# Minibinder variants against a Bacillus RNA polymerase sigma-70 region 2 domain-containing protein

Target sequence: MKAIPDAFACMARYLMEDDEASAELWNKVLLAAKKNGLGNDEEAILPAAVESLRVLMRKMKSSQPAKSPAAYFYVVIDRKLKLLKVHF

Starting binder sequence: METPEEEYARVARVVFEALAAILKKVVENYGAEAVPFIFDLFDNIDRVILGRPPKGLTPEQEELLRKFLEEYLRRAREAGVSDEELKAYLRSQ

A model of the two together, with the target as the first chain:
């Protein structure tokens, strides 16, 4: 099962320090991709997923960290994947 | 005529694709141990484009920053993103 791209997994684990939390973030990516009609095409999804991890990291290091990182991440990835859809 | 929302999305996609390409190269060349550096690298790319000096990098890492910054900017220009569009996008982040 190659469900989580290696680069994403490494970044998510670094940020969350927990394998279960990291897998949850990837599940949010897949849910947002399905919602936005992008399927599971890693090449179409990975760029937005990586940038969304950067946004999450900045939020978690801010003065007001997200109370639910996964919920915050979902909002971020959904917005970025929607941007990909609008461009086309 | 391109709307402001469409312009933002076009630039964002180019940025996302450039960063993903750089990430892939960094992981390929230096392995998963380079992941903490990737965050610092991307943040410093943003800083330098916005006219700020790099922060928190060793001299060797600054050399890598210059290399990947050049690739990032090349990809943006090839995709038709002007320097001003790129800066405006980065300021909005």
């Amino acid at each position: 099962m190659k469900a989580i791209p290696d680069a994403f997994a490494c970044m998510a684990r670094y940020l969350m320090e927990d394998d279960e939390a990291s897998a949850e973030l990837w599940n949010k990516v897949l849910l947002a991709a399905k919602k936005n009609g992008l399927g599971n095409d890693e090449e179409a999804i990975l760029p937005a997923a990586v940038e969304s991890l950067r946004v999450l990291m900045r939020k978690m290091k801010s003065s007001q960290p997200a109370k639910s990182p996964a919920a915050y991440f979902y909002v971020v990835i959904d917005r970025k994947l929607k941007l990909l859809k609008v461009h086309f | 005529m391109e709307t402001p929302e469409e312009e933002y999305a076009r630039v964002a996609r180019v940025v996302f694709e450039a960063l993903a390409a750089i990430l892939k190269k960094v992981v390929e060349n230096y392995g998963a141990e380079a992941v903490p550096f990737i965050f610092d690298l991307f943040d410093n790319i943003d800083r330098v484009i916005l006219g700020r000096p790099p922060k928190g990098l060793t001299p060797e890492q600054e050399e890598l920053l210059r290399k990947f910054l050049e690739e990032y900017l090349r990809r943006a220009r090839e995709a038709g993103v002007s320097d001003e569009e790129l800066k405006a996008y980065l300021r909005s982040q």

All structures and binding effects described here are computed, not measured.

## The two binder helices

Step 1 applies L23F+D46S to the starting design, the first incumbent. Binder Leu23, on helix 1, rests against target Ala7, Met11 and Val50, while Asp46, on helix 2, forms a salt bridge with target Arg54. The variant is predicted to show weaker binding and is dropped. It cannot be placed reliably on the target, so contacts offer no explanation.

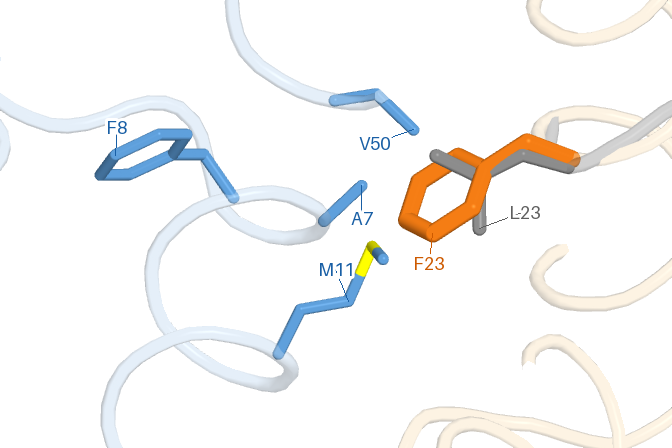
L23F laid onto the incumbent's pose near target Ala7, Met11 and Val50, with the old side chain gray, the new one orange and target residues blue. Dashes in these pictures mark polar contacts in a single prediction; the text follows the consensus of the predictions, so the two can differ.

Step 2 makes F16Y, where binder Phe16 lies against target Pro47, Ala48, Glu51 and Lys80. Computed binding comes out about equal, and the incumbent stays. Tyrosine exchanges target Lys80 for Leu84, and binder Ala9 loses target Leu83. The conserved ring probably covers much the same surface.

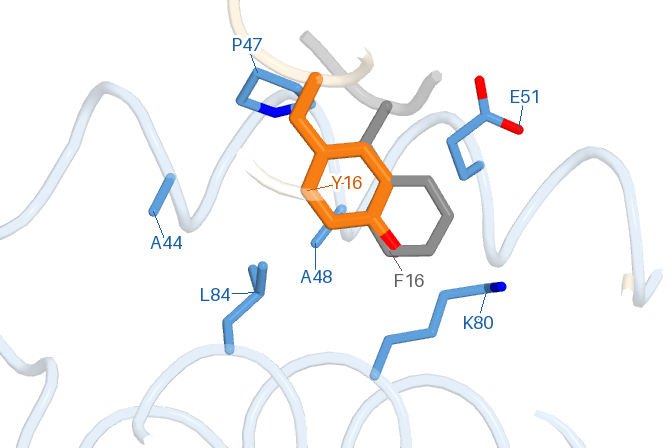
F16Y with target Pro47, Ala48, Glu51, Lys80 and Leu84.

Step 3 tests R13L+P36L. Binder Arg13 contacts target Leu84, His87 and Phe88, and binder Pro36 meets target Tyr14. In the model, the variant looks like neither a better nor a worse binder, and it is not kept. Binder Leu13 retains only Leu84, Leu36 still meets Tyr14, and binder Phe39 gains target Leu53. Small gains and losses may cancel.

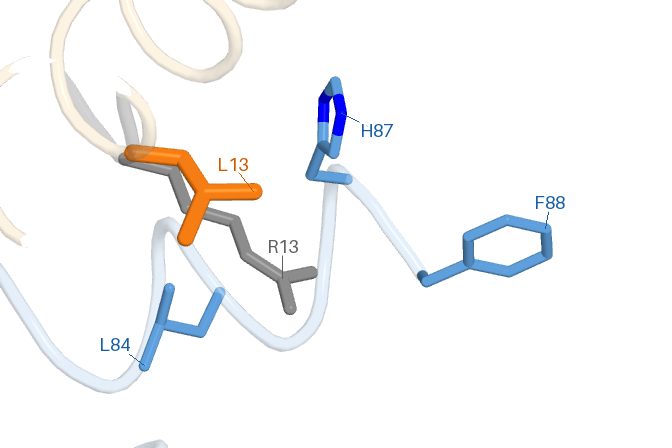
R13L with target Leu84, His87 and Phe88.

Step 4, F16I, replaces the binder ring that covers target Pro47, Ala48, Glu51 and Lys80. The change seems to hurt predicted binding, so phenylalanine stays. No dependable bound structure emerges, though a short, β-branched side chain plausibly suits both this surface and the helix poorly.

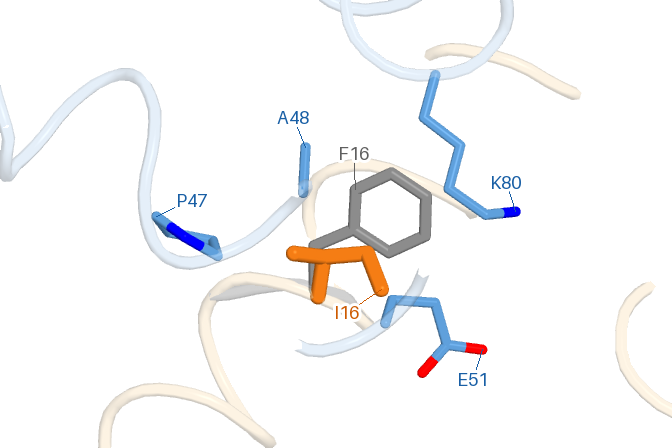
F16I laid onto the incumbent's pose beside target Pro47, Ala48, Glu51 and Lys80.

Step 5, R13G, removes the binder side chain lying along target Leu84, His87 and Phe88. The modelled binder appears to hold the target about as tightly, and the incumbent stands. Glycine only grazes Leu84, suggesting that the arginine's contacts contribute little.

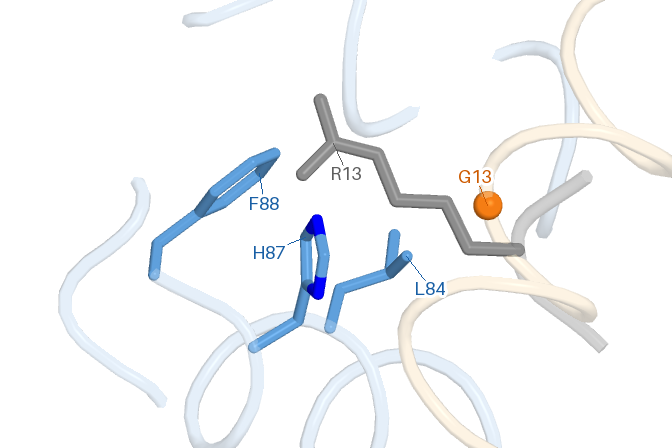
R13G with target Leu84, His87 and Phe88.

## Around target Glu51 and Arg54

Step 6 introduces L19H on helix 1, where binder Leu19 makes only glancing contact with target Glu51 and Arg54. Predicted affinity turns out far higher, and the variant becomes the incumbent. His19 hydrogen-bonds to both residues and rests against Glu51, while binder Phe16 gains target Leu84. Imidazole can both donate and accept hydrogen bonds, which probably suits this oppositely charged pair better than a hydrocarbon does.

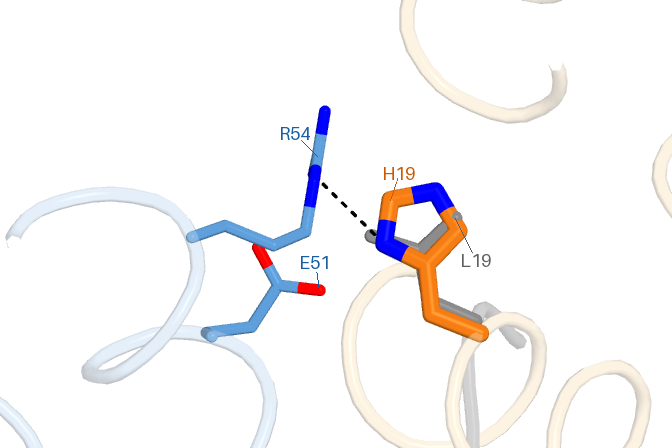
L19H with target Glu51 and Arg54.

Step 7 makes E17G+D46Q. Binder Glu17 sits against target Pro47, and binder Asp46 now only brushes target Arg54. The variant is expected to bind more weakly than the incumbent and is discarded. Gly17 scarcely reaches Pro47, and Gln46 has no stable partner. Lost packing, glycine's helix-weakening flexibility or the removal of negative charge near Arg54 could each be responsible.

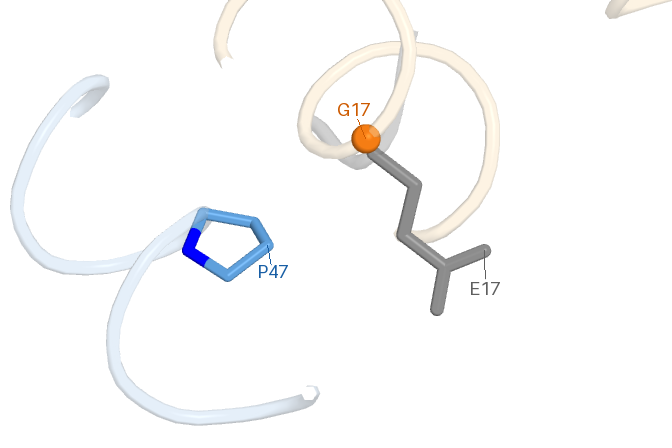
E17G with target Pro47.

## The nonpolar patches and interface edges

Step 8 tests L23F alone, at the binder leucine touching target Ala7, Met11 and Val50. Computed binding comes out weaker, and leucine is retained. Phenylalanine touches the same residues, but binder His19 no longer packs against target Glu51. The larger ring may prop helix 1 away from the target.

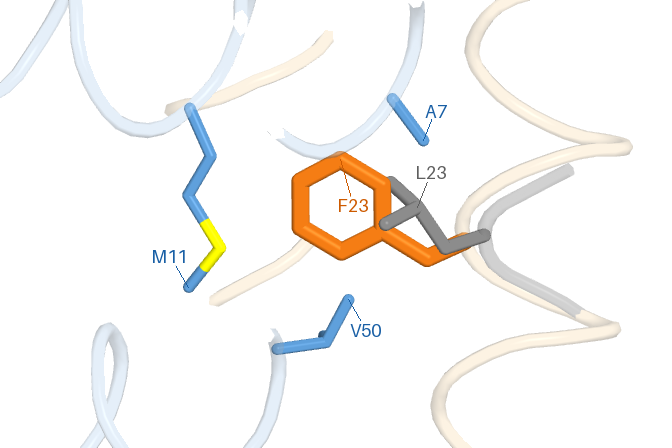
L23F with target Ala7, Met11 and Val50.

Step 9 combines E6L+F16R. Binder Glu6 contacts target His87, and binder Phe16 contacts target Pro47, Glu51, Lys80 and Leu84. The variant looks like a far worse binder in the prediction and is rejected. Its placement on the target is uncertain. Arginine near target Lys80 could be repelled, but neither substitution is tested alone.

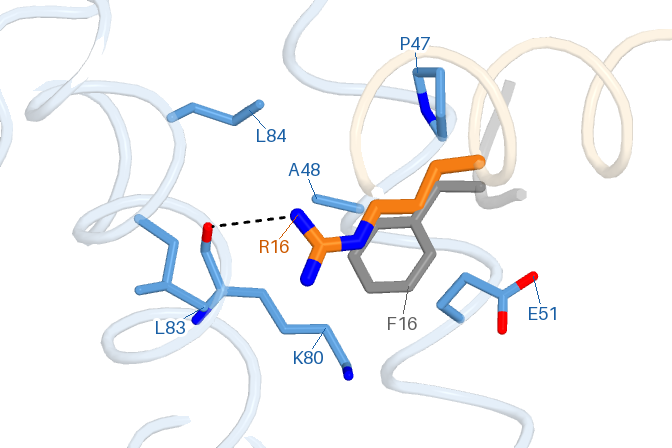
F16R with target Pro47, Glu51, Lys80 and Leu84.

Step 10 makes P36I, where binder Pro36 leans on target Tyr14. The substitution seems to harm modelled binding and is not adopted. Isoleucine keeps that contact, but binder Asp43 loses a salt bridge to target Arg58. Since leucine is tolerated in step 3, on another background, proline seems dispensable; isoleucine's branching may instead shift helix 2.

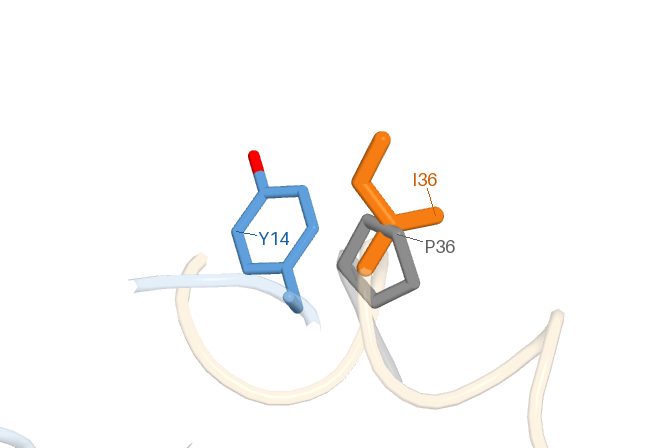
P36I with target Tyr14.

Step 11 tests R10F+R13L. Binder Arg10 has no persistent target contact, while Arg13 hydrogen-bonds to the backbone of target Leu84 and lies against Leu84 and Phe88. The binder is predicted to hold the target less tightly, so both arginines stay. Binder Phe10 reaches target His87, and Leu13 keeps only the packing with Leu84. Earlier tolerance at position 13 points tentatively to Phe10 or the combination, although the lost hydrogen bond may matter here.

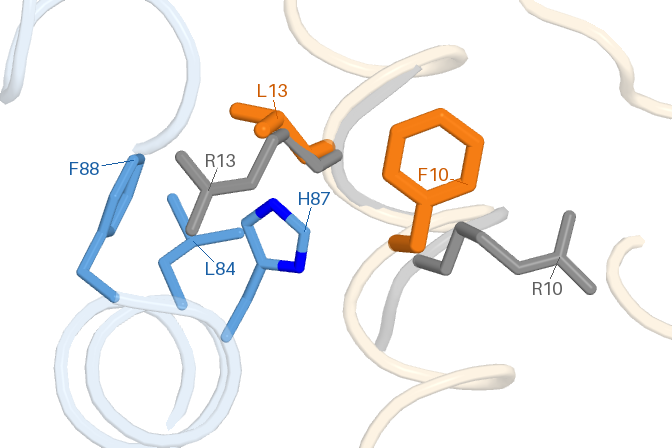
R10F+R13L with target Leu84, His87 and Phe88.

Step 12 makes E5L+L23K. Binder Glu5 skims target His87, and binder Leu23 sits among target Ala7, Met11 and Val50. Computed affinity turns out far lower, and the incumbent remains. Binder Leu5, Ala9 and Arg13 all gain contact with target Val86. Lys23 keeps Met11 and Val50 and forms a salt bridge with target Glu51, but lies close to the like charge of target Arg54. Binder His19 loses its hydrogen bond to Arg54, and binder Ala32 loses target Cys10. Disturbing the histidine site may outweigh the new contacts, though the lysine's effect is not isolated.

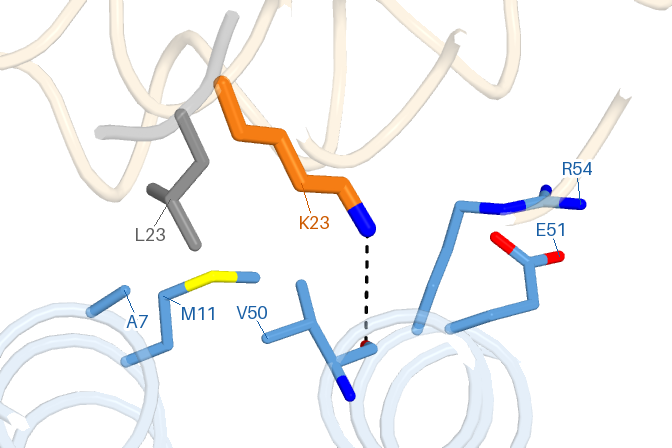
L23K with target Met11, Val50, Glu51 and Arg54.

Step 13 introduces V27L+F42L. Binder Val27 touches target Cys10, and binder Phe42 lies against target Arg54. The variant is predicted to show stronger binding and becomes the incumbent. Leu27 meets target Ala7, while Leu42 stays against Arg54 and adds a hydrogen bond to it through its own backbone. Binder Ala9 and Ala32 lose target His87 and Cys10, respectively. The smaller side chain at 42 may let Arg54 approach the backbone, but the gain can be assigned only to the pair.

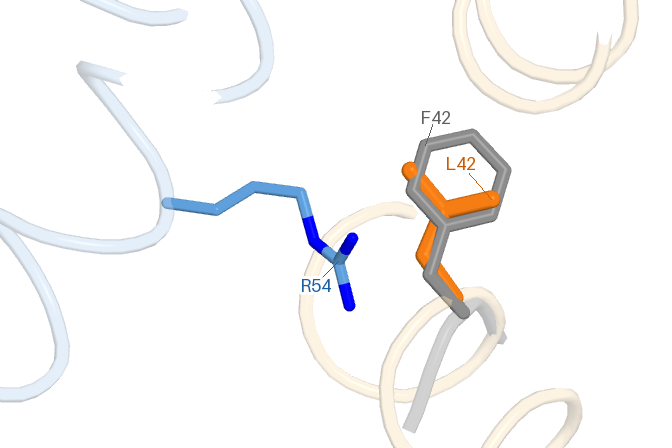
F42L with target Arg54.

Step 14, L23A, shortens the binder side chain facing target Ala7, Met11 and Val50. Modelled binding comes out stronger, and the substitution is carried forward. Alanine hardly reaches Met11, and binder His19 loses its packing with target Glu51 while keeping its hydrogen bonds. However, binder Leu27 gains target Asp6, and binder Ile38 gains Met11. A small residue probably lets its neighbours settle closer, consistent with the poorer predictions for variants carrying phenylalanine or lysine here.

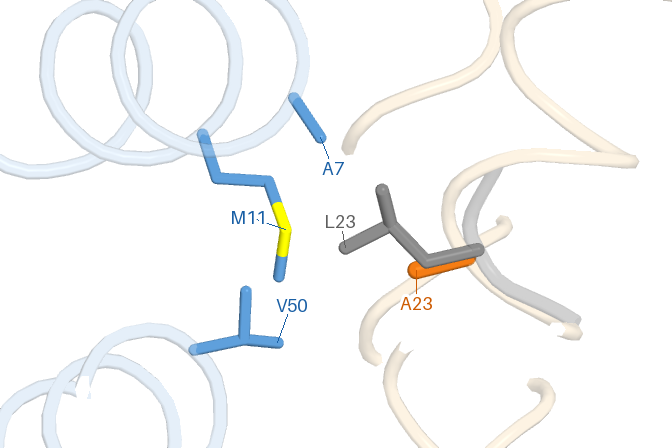
L23A with target Ala7, Met11 and Val50.

Step 15 makes R13T, where binder Arg13 now contacts target Leu84 and Phe88. The variant looks neither better nor worse in computed binding and is set aside. Threonine touches target Leu84 and His87. Binder Glu5 and Ala9 gain target Val86, and Ala9 also regains His87. This edge apparently accepts several arrangements of similar value.

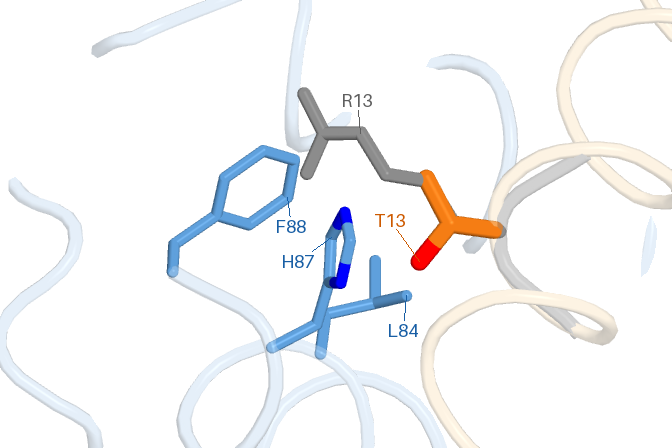
R13T with target Leu84, His87 and Phe88.

## Binder rings beside the target's basic residues

Step 16 tests H19K+F39E. Binder His19 hydrogen-bonds to target Glu51 and Arg54, and binder Phe39 spans target Met11, Tyr14, Arg54 and Met57. The change seems to hurt predicted affinity and is dropped. Lys19 touches Glu51 without those hydrogen bonds and brings positive charge near Arg54. Glu39 forms salt bridges with target Arg54 and Arg58 but leaves the methionines and tyrosine. Binder Leu42 loses its backbone hydrogen bond, and binder Ala12 and Leu27 lose target Leu83 and Asp6, respectively. The new ion pairs probably cannot repay the combined losses.

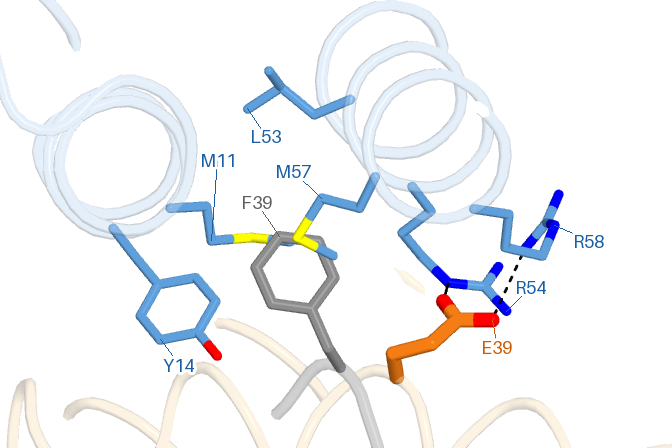
F39E with target Met11, Tyr14, Arg54, Met57 and Arg58.

Step 17 makes F16E+I38L. Binder Phe16 covers target Pro47, Ala48, Glu51, Lys80 and Leu84, and binder Ile38 touches target Met11. In the model, the binder appears to bind about as tightly, and the incumbent is kept. Glu16 retains Pro47 and Glu51 and forms a salt bridge with Lys80, while Leu38 still meets Met11. Binder Ala12 and Leu27 again lose target Leu83 and Asp6. The salt bridge may offset the lost ring, though Leu38 could also contribute.

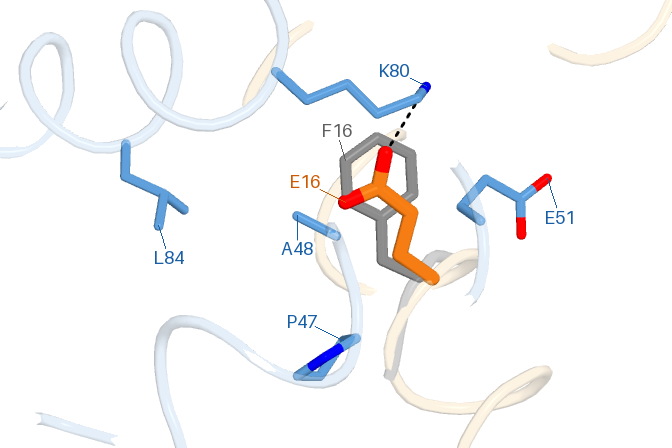
F16E with target Pro47, Glu51, Lys80 and Leu84.

## The interface as a whole

The best design in the series carries L19H+L23A+V27L+F42L and is predicted to bind far better than the start, with a confidently modelled interface.

Final binder sequence: METPEEEYARVARVVFEAHAAIAKKVLENYGAEAVPFIFDLLDNIDRVILGRPPKGLTPEQEELLRKFLEEYLRRAREAGVSDEELKAYLRSQ

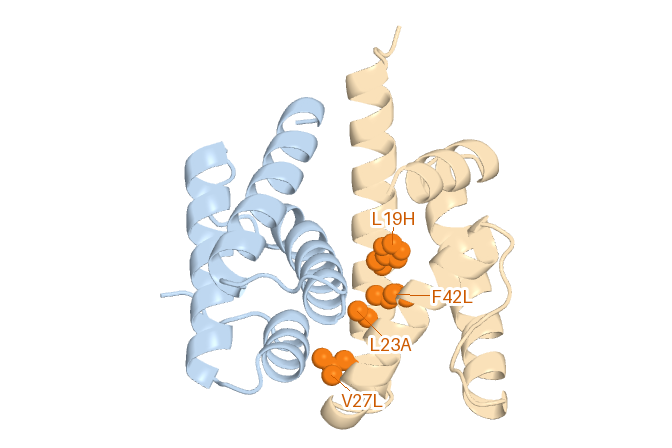
The final complex, with the target pale blue, the binder pale orange and side chains that differ from the start shown as orange spheres.

The predictions favor a binder organized around target Glu51 and Arg54. Histidine at binder position 19, hydrogen-bonding to both, has the clearest support. On helix 2, binder Asp43, Asp46 and the Leu42 backbone also engage Arg54, and Asp43 reaches target Arg58.

Beside this polar site, they favor closely fitted nonpolar packing: a small residue at binder position 23, alongside leucines at 27 and 42, which are supported only as a pair. Binder Val35, Pro36, Ile38 and Phe39 together cover target Cys10, Met11, Tyr14 and Met57. Binder position 16 accepts phenylalanine or tyrosine, or glutamate when accompanied by I38L, and position 13 is largely permissive.

The predictions disfavor phenylalanine at binder position 23 and isoleucine at 16 or 36. On evidence from paired substitutions only, they also argue against positive charge at 16, 19 or 23, trading the Phe39 ring for an acid, and removing the acids at 17 and 46. Extra contacts near target Val86 and His87 bring no evident predicted gain, and a new salt bridge does not by itself signal a better design.